# Fitting a minibinder to a DUF7014 domain

The binder covers a mostly helical surface of a DUF7014 domain-containing protein from Pseudomonadaceae, where aromatic and aliphatic side chains lie among polar and charged ones. It is a 63-residue minibinder that meets this surface with two helices.

Target sequence: MALREEAKVLPKDSQLIHETAMQPALEILRTPVFLNANSEFIAALDDYLHRKFGDCVTKCNSSYESVMKVICGQKGFGYSQGDTTSKLLKIIMENAGLEAFWEQPLLIIGTLRNRISTSHGAGEVERFVPEHVAKAVINLTASAIVFLHDHAYKS

Starting binder sequence: PSKAWLRNAIRQVKSFIPMLRTIENMFGDLSASPDTFEMFIKVKKWRKQMEDYLERLIKELNS

The predicted pose of the binder on its target:
């Protein structure tokens, strides 16, 4: 059991994540309405390539928030420019009819960003975001963007 | 929900689970403080709930 789970995590899951998350997310972000979210996501990828893993997670969260604001604006969901990631997500979920259990998994990006911010010691921040975690956050952000886009724009 | 919707939701949930496991393992390796241990427990719970949801979606698709 444990050996099969470990083998499943690395090579097989990476291909699935790329095909189901990264490619579709990049196509969504290339839409003109998502210009800011795209810029932020590309900057997160650049941070990753330069091994700035904490910054990468922060910019992933910024891109995710930007996507949510665009969705709320385009769908006519009422929101304020100062609304937090959590508030924006609740607005989208209520209007899209998503089950409440989605709230916490879809907030993990913002939760990690907040933990990085509150760990004032520089060494602790670096320990929280090693390379493989930053890569997972990039892919999780892509998955969340695709998920929210699909649910918000489906009739 | 439609069969197409169910298939898409299953694909999306399948993509979340390995990323949650990666984040869960990070907090498990760092669980020396109460804060990191709390996050380990929370992320493990969310991963297990996501796995249970995946099972429900698959059963609904096949019903």
């Amino acid at each position: 059991m444990a050996l099969r789970e470990e083998a499943k995590v690395l090579p097989k899951d990476s291909q699935l994540i790329h095909e189901t998350a990264m490619q579709p997310a990049l196509e969504i972000l290339r839409t003109p309405v998502f210009l800011n979210a795209n810029s932020e996501f590309i900057a997160a990828l650049d941070d990753y390539l330069h091994r700035k893993f904490g910054d990468c997670v922060t910019k992933c969260n910024s891109s995710y928030e930007s996507v949510m604001k665009v969705i709320c604006g385009q769908k006519g969901f009422g929101y304020s420019q100062g609304d937090t990631t959590s508030k924006l997500l609740k607005i989208i979920m209520e209007n899209a009819g998503l089950e409440a259990f989605w709230e916490q998994p879809l907030l993990i990006i913002g939760t990690l960003r907040n933990r990085i911010s509150t760990s004032h010691g520089a060494g602790e921040v670096e320990r929280f975001v090693p390379e493989h975690v930053a890569k997972a956050v990039i892919n999780l952000t892509a998955s969340a963007i695709v998920f929210l886009h699909d649910h918000a724009y489906k009739s | 929900p439609s069969k197409a919707w169910l298939r898409n939701a299953i694909r999306q949930v399948k993509s979340f689970i390995p990323m949650l496991r990666t984040i869960e393992n990070m907090f498990g390796d760092l669980s020396a403080s109460p804060d990191t241990f709390e996050m380990f427990i929370k992320v493990k719970k969310w991963r297990k709930q996501m796995e249970d949801y995946l099972e429900r979606l698959i059963k609904e698709l096949n019903s």

All structures and outcomes here come from computation, and none has been measured at the bench. Each candidate is made from the running best, initially the starting binder, and compared with it. Residues belong to the binder unless identified as the target's.

## 1. I23T

In helix 1, I23 rests against target I108 and L112. How does I23T fare?

Prediction: The effect is negative, and no reliable pose emerges. Threonine is smaller and more polar, which probably suits this hydrophobic patch less well.

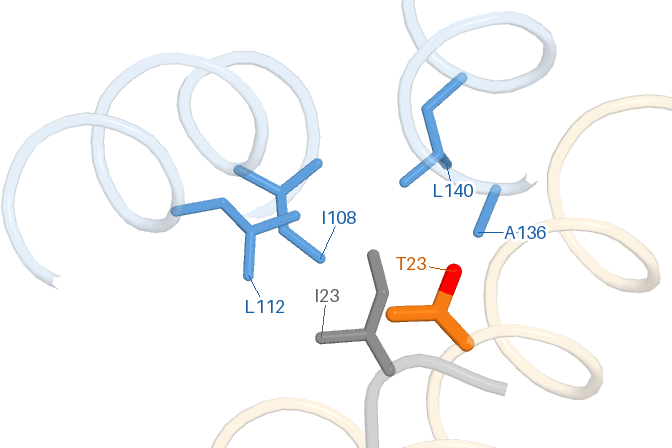
I23T beside target I108 and L112, with the old side chain gray, the new one orange and target residues blue. These views use one predicted model apiece and draw its polar contacts as dashes; the discussion ignores those that don't recur across predictions.

## 2. R11P/F16M

Also in helix 1, R11 touches target T20, while F16 nestles among target W102, L106, L140, S143 and A144. What does R11P/F16M do?

Prediction: The effect is neutral, so neither mutation is kept. P11 grazes target L16 and T20, M16 meets target W102, S143 and F147, and binder K14 and S15 gain contacts. Flexible, nonpolar methionine may stand in for the ring.

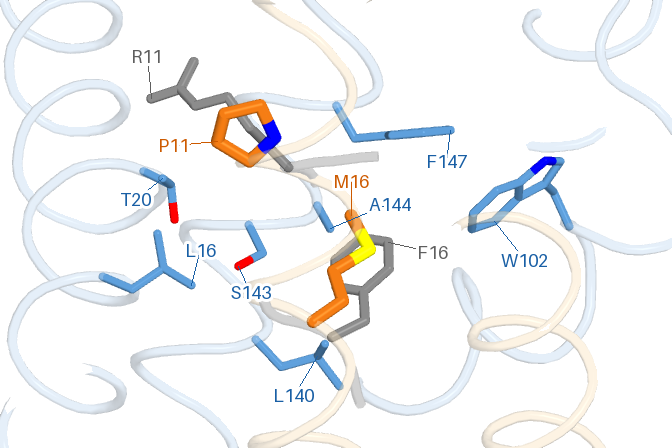
R11P/F16M with target T20, W102, S143 and F147.

## 3. L30V

L30 in helix 1 leans on target loop residue F128. What follows from L30V?

Prediction: Little changes, and the running best stays. V30 has no lasting target contact, and binder E38 loses its salt bridge to target R115, suggesting that neither interaction is essential.

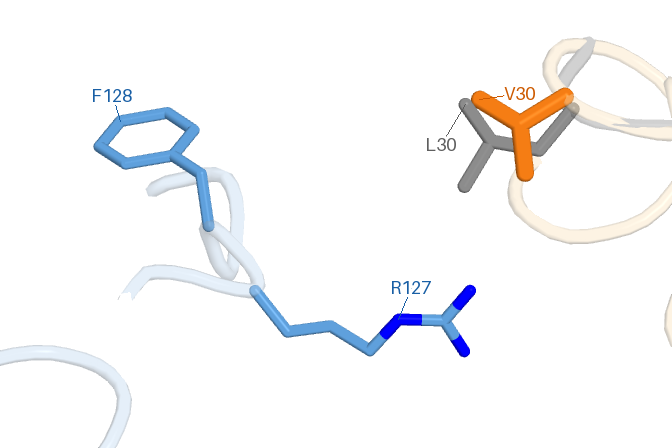
L30V near target R127 and F128.

## 4. Q12D/Y53M

Q12 in helix 1 touches target F147 and hydrogen-bonds to target D150. Y53 in helix 2 lies against target F101 and W102. How does Q12D/Y53M compare?

Prediction: The pair has a negative effect and cannot be placed with confidence. Aspartate may repel target D150, and methionine gives up aromatic packing, but their contributions cannot be separated.

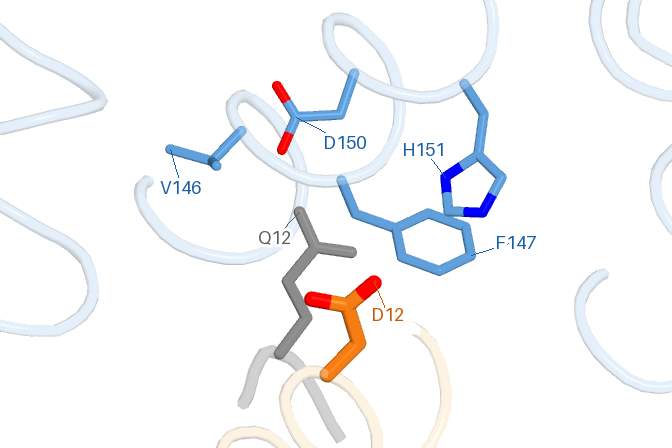
Q12D beside target F147 and D150.

## 5. D35F

D35 in helix 2 only brushes target R115. What happens with D35F?

Prediction: The effect is negative, with an uncertain pose. Losing a negative charge near arginine could matter, though so faint a contact explains little.

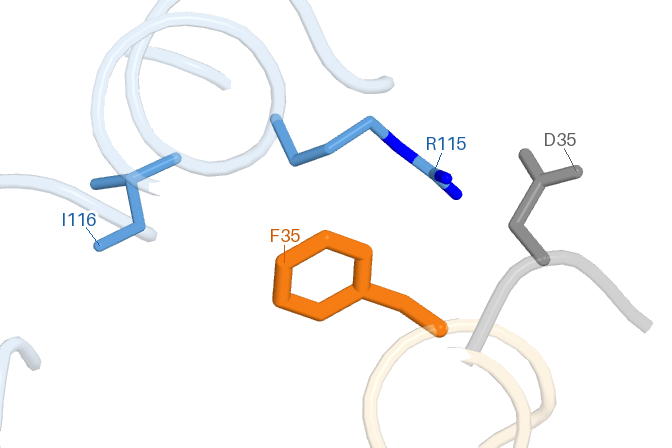
D35F near target R115 and I116.

## 6. F16I

The F16 ring occupies the site lined by target W102, L106 and L140. What is the effect of F16I?

Prediction: It is negative, and the binder finds no dependable placement. Since methionine is tolerated in candidate 2, shape is the likely problem: isoleucine branches near the backbone and has less reach.

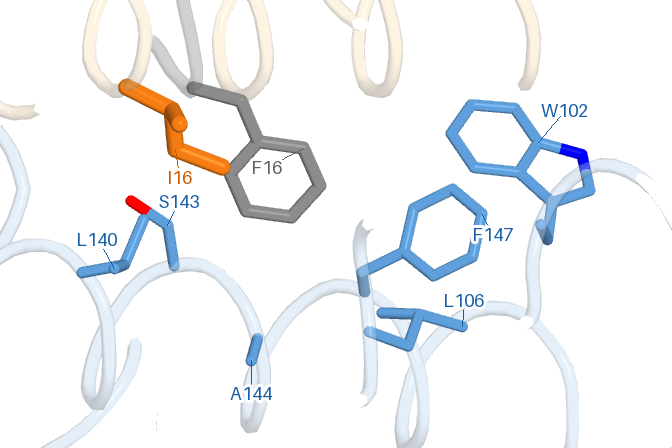
F16I among target W102, L106, L140 and F147.

## 7. Q12E/I23E

Q12 hydrogen-bonds to target D150, and I23 contacts target I108 and L112. How does Q12E/I23E fare?

Prediction: The result is negative, with no trustworthy pose. One carboxylate would face another acid and the other a nonpolar patch, so either could be responsible.

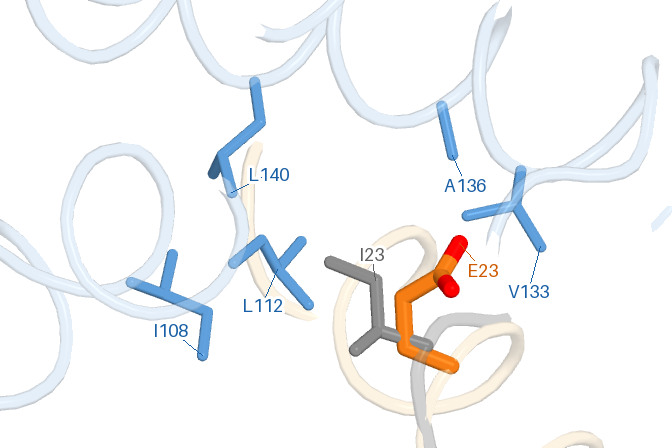
I23E laid onto the earlier design's pose, near target I108 and L112.

## 8. Q12I

Q12 combines packing against target F147 with its hydrogen bond to target D150. What does Q12I do?

Prediction: The effect is neutral, and glutamine stays. I12 retains the contact with target F147 without the hydrogen bond, which therefore appears dispensable.

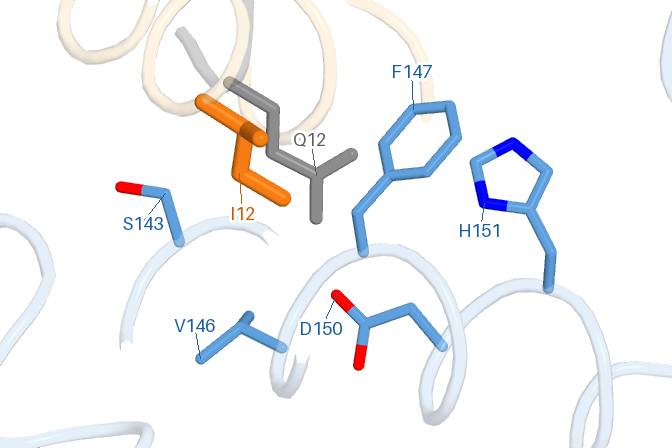
Q12I beside target F147 and D150.

## 9. M50V

M50 in helix 2 sits against target W102 and P105. How does M50V compare?

Prediction: The effect is strongly positive, and this candidate becomes the running best. V50 keeps the same partners, while W46 gains target P105 and Y53 gains target E99, although M26 and E38 lose contacts. Compact valine may let this stretch of helix settle more snugly.

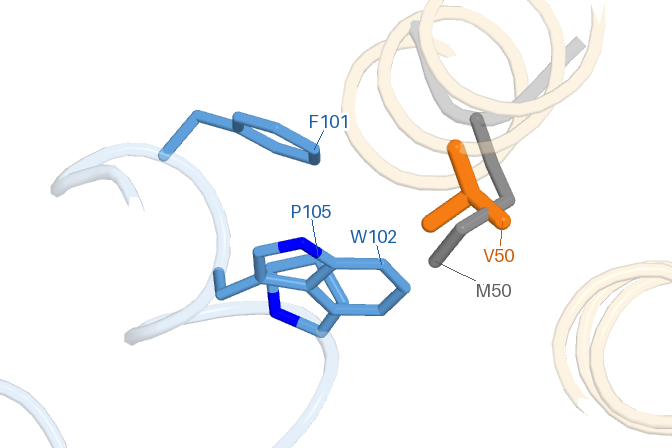
M50V with target F101, W102 and P105.

## 10. V13W/Y53W

V13 in helix 1 touches target W102, and Y53 now contacts target E99, F101 and W102. What follows from V13W/Y53W?

Prediction: A large negative effect follows, and the pose is unresolved. Two bulky indoles may crowd the space around target W102, though neither is tested alone.

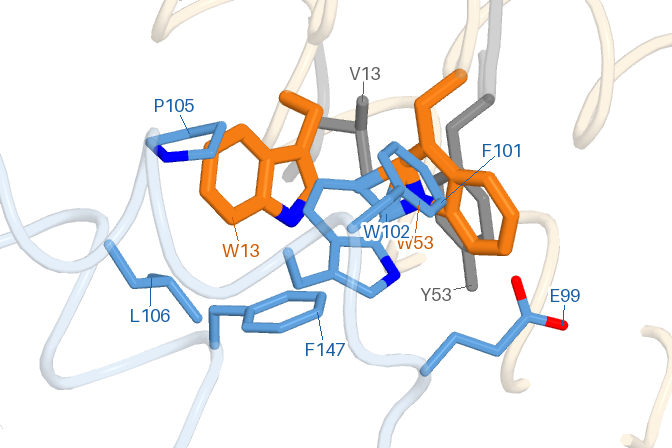
V13W/Y53W around target E99, F101 and W102.

## 11. R11E/S15G

In helix 1 of the running best, R11 forms a salt bridge with target E19 and touches target T20, while S15 hydrogen-bonds to target S143. What does R11E/S15G do?

Prediction: The effect is strongly negative. Neither new residue holds a contact, and F16 loses target A144 and F147. Candidate 2 tolerates losing arginine, so likelier causes are repulsion from target E19, or glycine removing a hydrogen bond and loosening the helix.

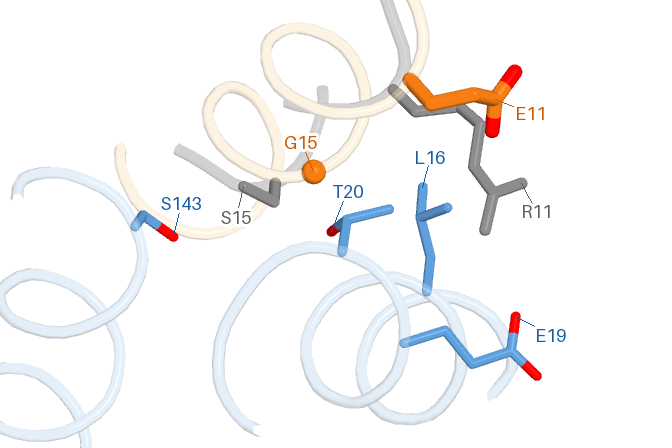
R11E/S15G near target E19, T20 and S143.

## 12. M26W

M26 in helix 1 now touches target V133. How does M26W fare?

Prediction: The effect is positive, and the mutation joins M50V in the running best. W26 reaches target P130 as well as V133, so its broad ring probably covers this junction of loop and helix more fully.

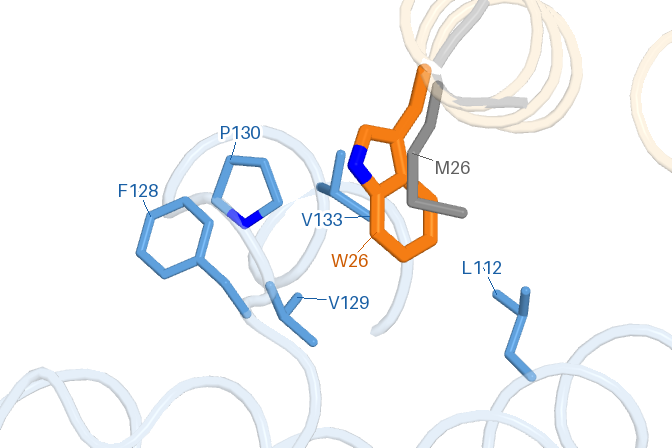
M26W beside target P130 and V133.

## 13. M19S/T36N

M19 in helix 1 contacts target I17, A136, N139 and L140, while T36 in helix 2 skims target R115. What happens with M19S/T36N?

Prediction: Together they have a positive effect, and both are carried forward. S19 fits against target A136 and L140 and hydrogen-bonds to the former's backbone. N36 hydrogen-bonds to target R115, whose salt bridge with binder D35 is lost. Either new hydrogen bond could help, as could the new packing of binder L20 against target L140.

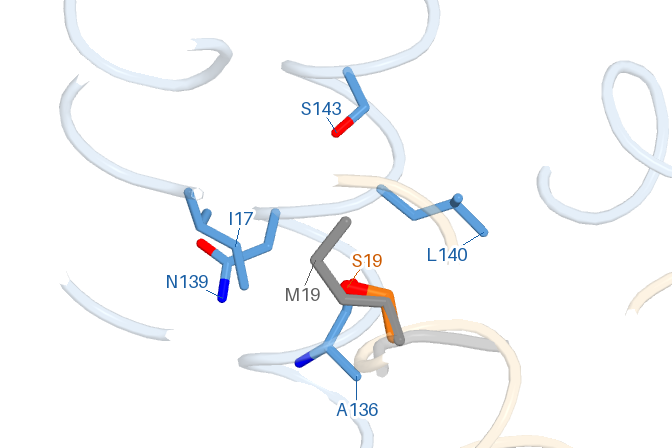
M19S with target I17, A136, N139 and L140.

## 14. I23T/Y53S

I23 still meets target I108 and L112, and Y53 spans target E99, F101 and W102. How does I23T/Y53S compare?

Prediction: The effect is negative. T23 keeps both partners, but S53 retains only target F101. Lost aromatic packing may contribute, and candidate 1 suggests that threonine carries its own cost.

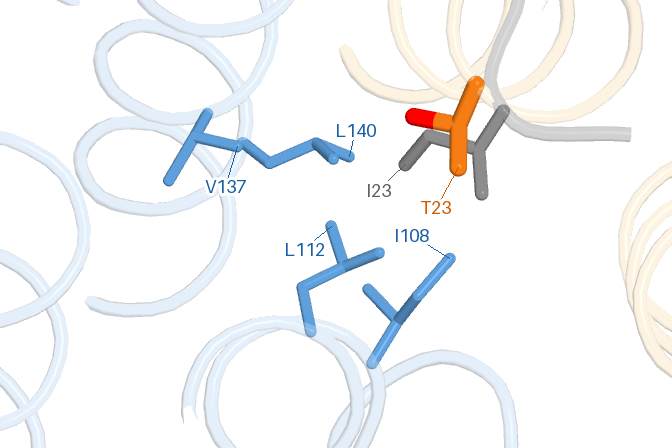
I23T near target I108, L112, V137 and L140.

## 15. I23Y

With I23 lying against target I108 and L112, what does I23Y do?

Prediction: Its effect is negative, even though Y23 keeps those partners and adds target V137 and L140. The contacts alone do not explain this; perhaps the ring or its hydroxyl is awkward to bury here.

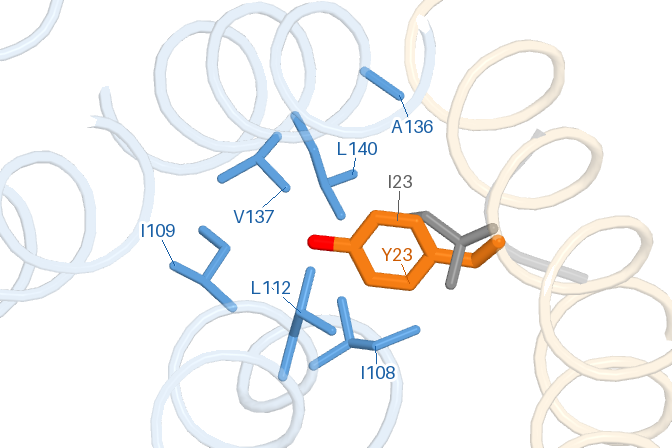
I23Y among target I108, L112, V137 and L140.

## 16. R11K

R11 pairs with target E19 and rests on target T20. What follows from R11K?

Prediction: The outcome is neutral, and arginine stays. K11 keeps the positive charge and the contact with target T20 but lacks the salt bridge, which seems to add little.

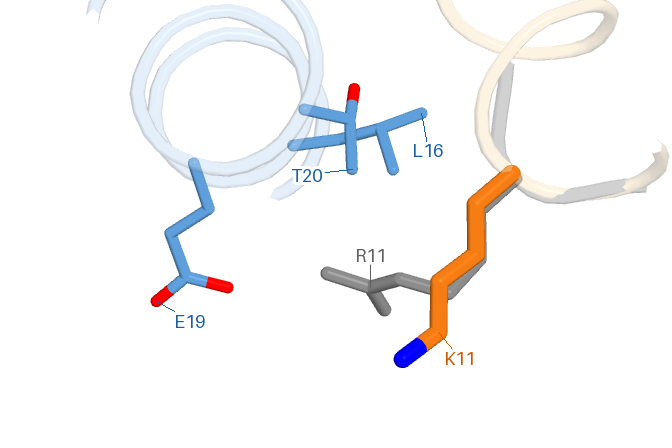
R11K beside target L16, E19 and T20.

## 17. P18K

P18 in helix 1 touches target D13 and I17. How does P18K fare?

Prediction: There is no appreciable effect, and the running best stands. K18 makes no persistent contact despite the nearby target acid, suggesting that this position is peripheral.

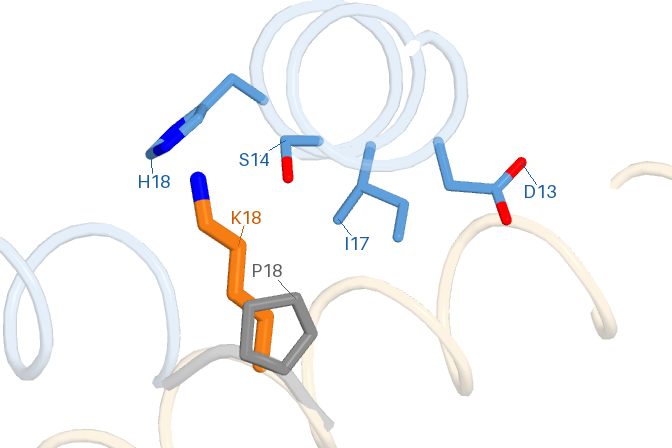
P18K near target D13 and I17.

## 18. F27S/V50A

F27 in helix 1 lies against target L112 and R115, and V50 against target W102 and P105. What does F27S/V50A do?

Prediction: The effect is large and negative. Neither shortened side chain stays in touch with the target. Lost hydrophobic packing is the likely cause, with each mutation's share unknown.

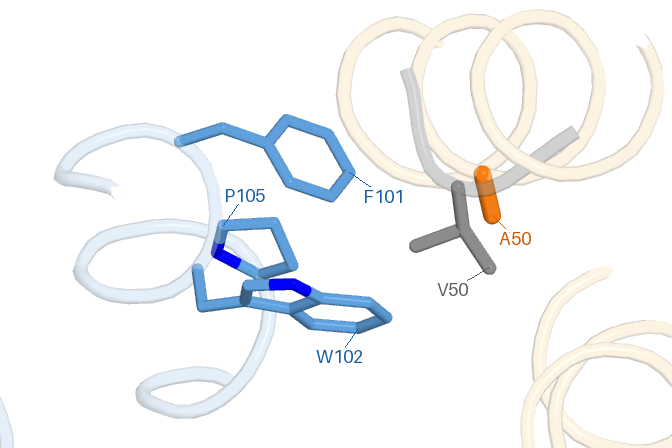
V50A beside target F101, W102 and P105.

## 19. R56E

R56 in helix 2 forms a salt bridge with target E99. What happens with R56E?

Prediction: The effect is neutral, and the mutation is not kept. E56 has no stable target contact and may simply turn toward solvent, avoiding repulsion.

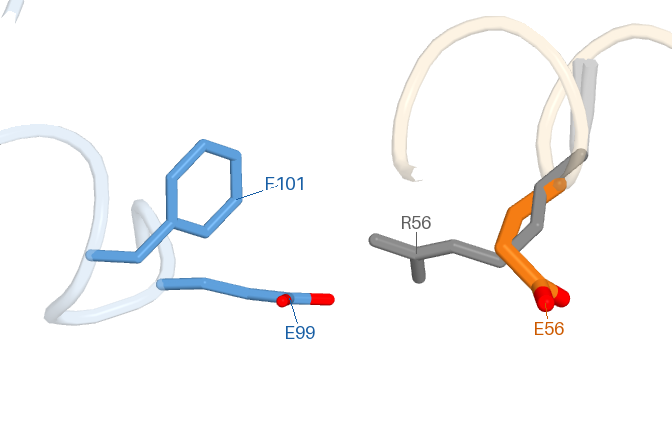
R56E near target E99 and F101.

## The resulting design

The overall best is candidate 13, which carries M19S/M26W/T36N/V50 in place of the starting residues, the last through M50V. Its predicted improvement over the start is large, and its interface is modelled with confidence.

Final binder sequence: PSKAWLRNAIRQVKSFIPSLRTIENWFGDLSASPDNFEMFIKVKKWRKQVEDYLERLIKELNS

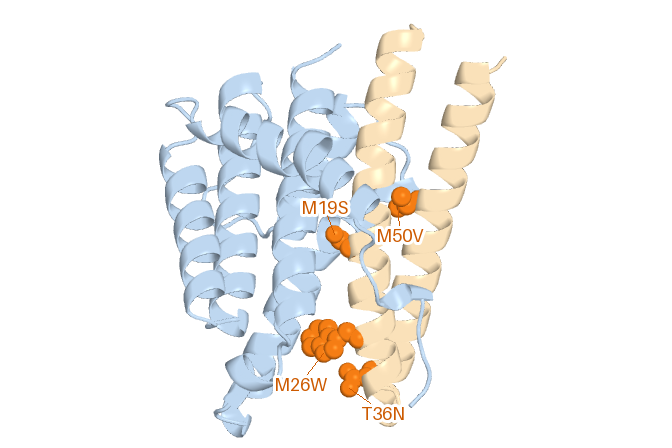
The whole final complex, with the target pale blue, the binder pale orange and side chains that differ from the start as orange spheres.

## What this target wants from a binder

The predictions favor hydrophobic side chains of well-matched size. On helix 1, that means phenylalanine, or perhaps methionine, at 16 against target W102, isoleucine at 23 against target I108 and L112, and tryptophan at 26 over target P130 and V133. On helix 2, valine at 50 against target W102 and P105 gives the largest predicted gain. Paired mutations also support keeping V13, S15, F27 and Y53, and placing hydrogen-bonding serine at 19 together with asparagine at 36.

The predictions disfavor isoleucine at 16, threonine or tyrosine at 23, and phenylalanine at 35. On paired evidence, they also disfavor acids at 12 or 23, glutamate at 11 with glycine at 15, tryptophans at both 13 and 53, and shrinking 27 and 50 together. Positions 18, 30 and 56 tolerate the mutations tried, and individual salt bridges appear to matter less to predicted binding than the fit of the nonpolar core.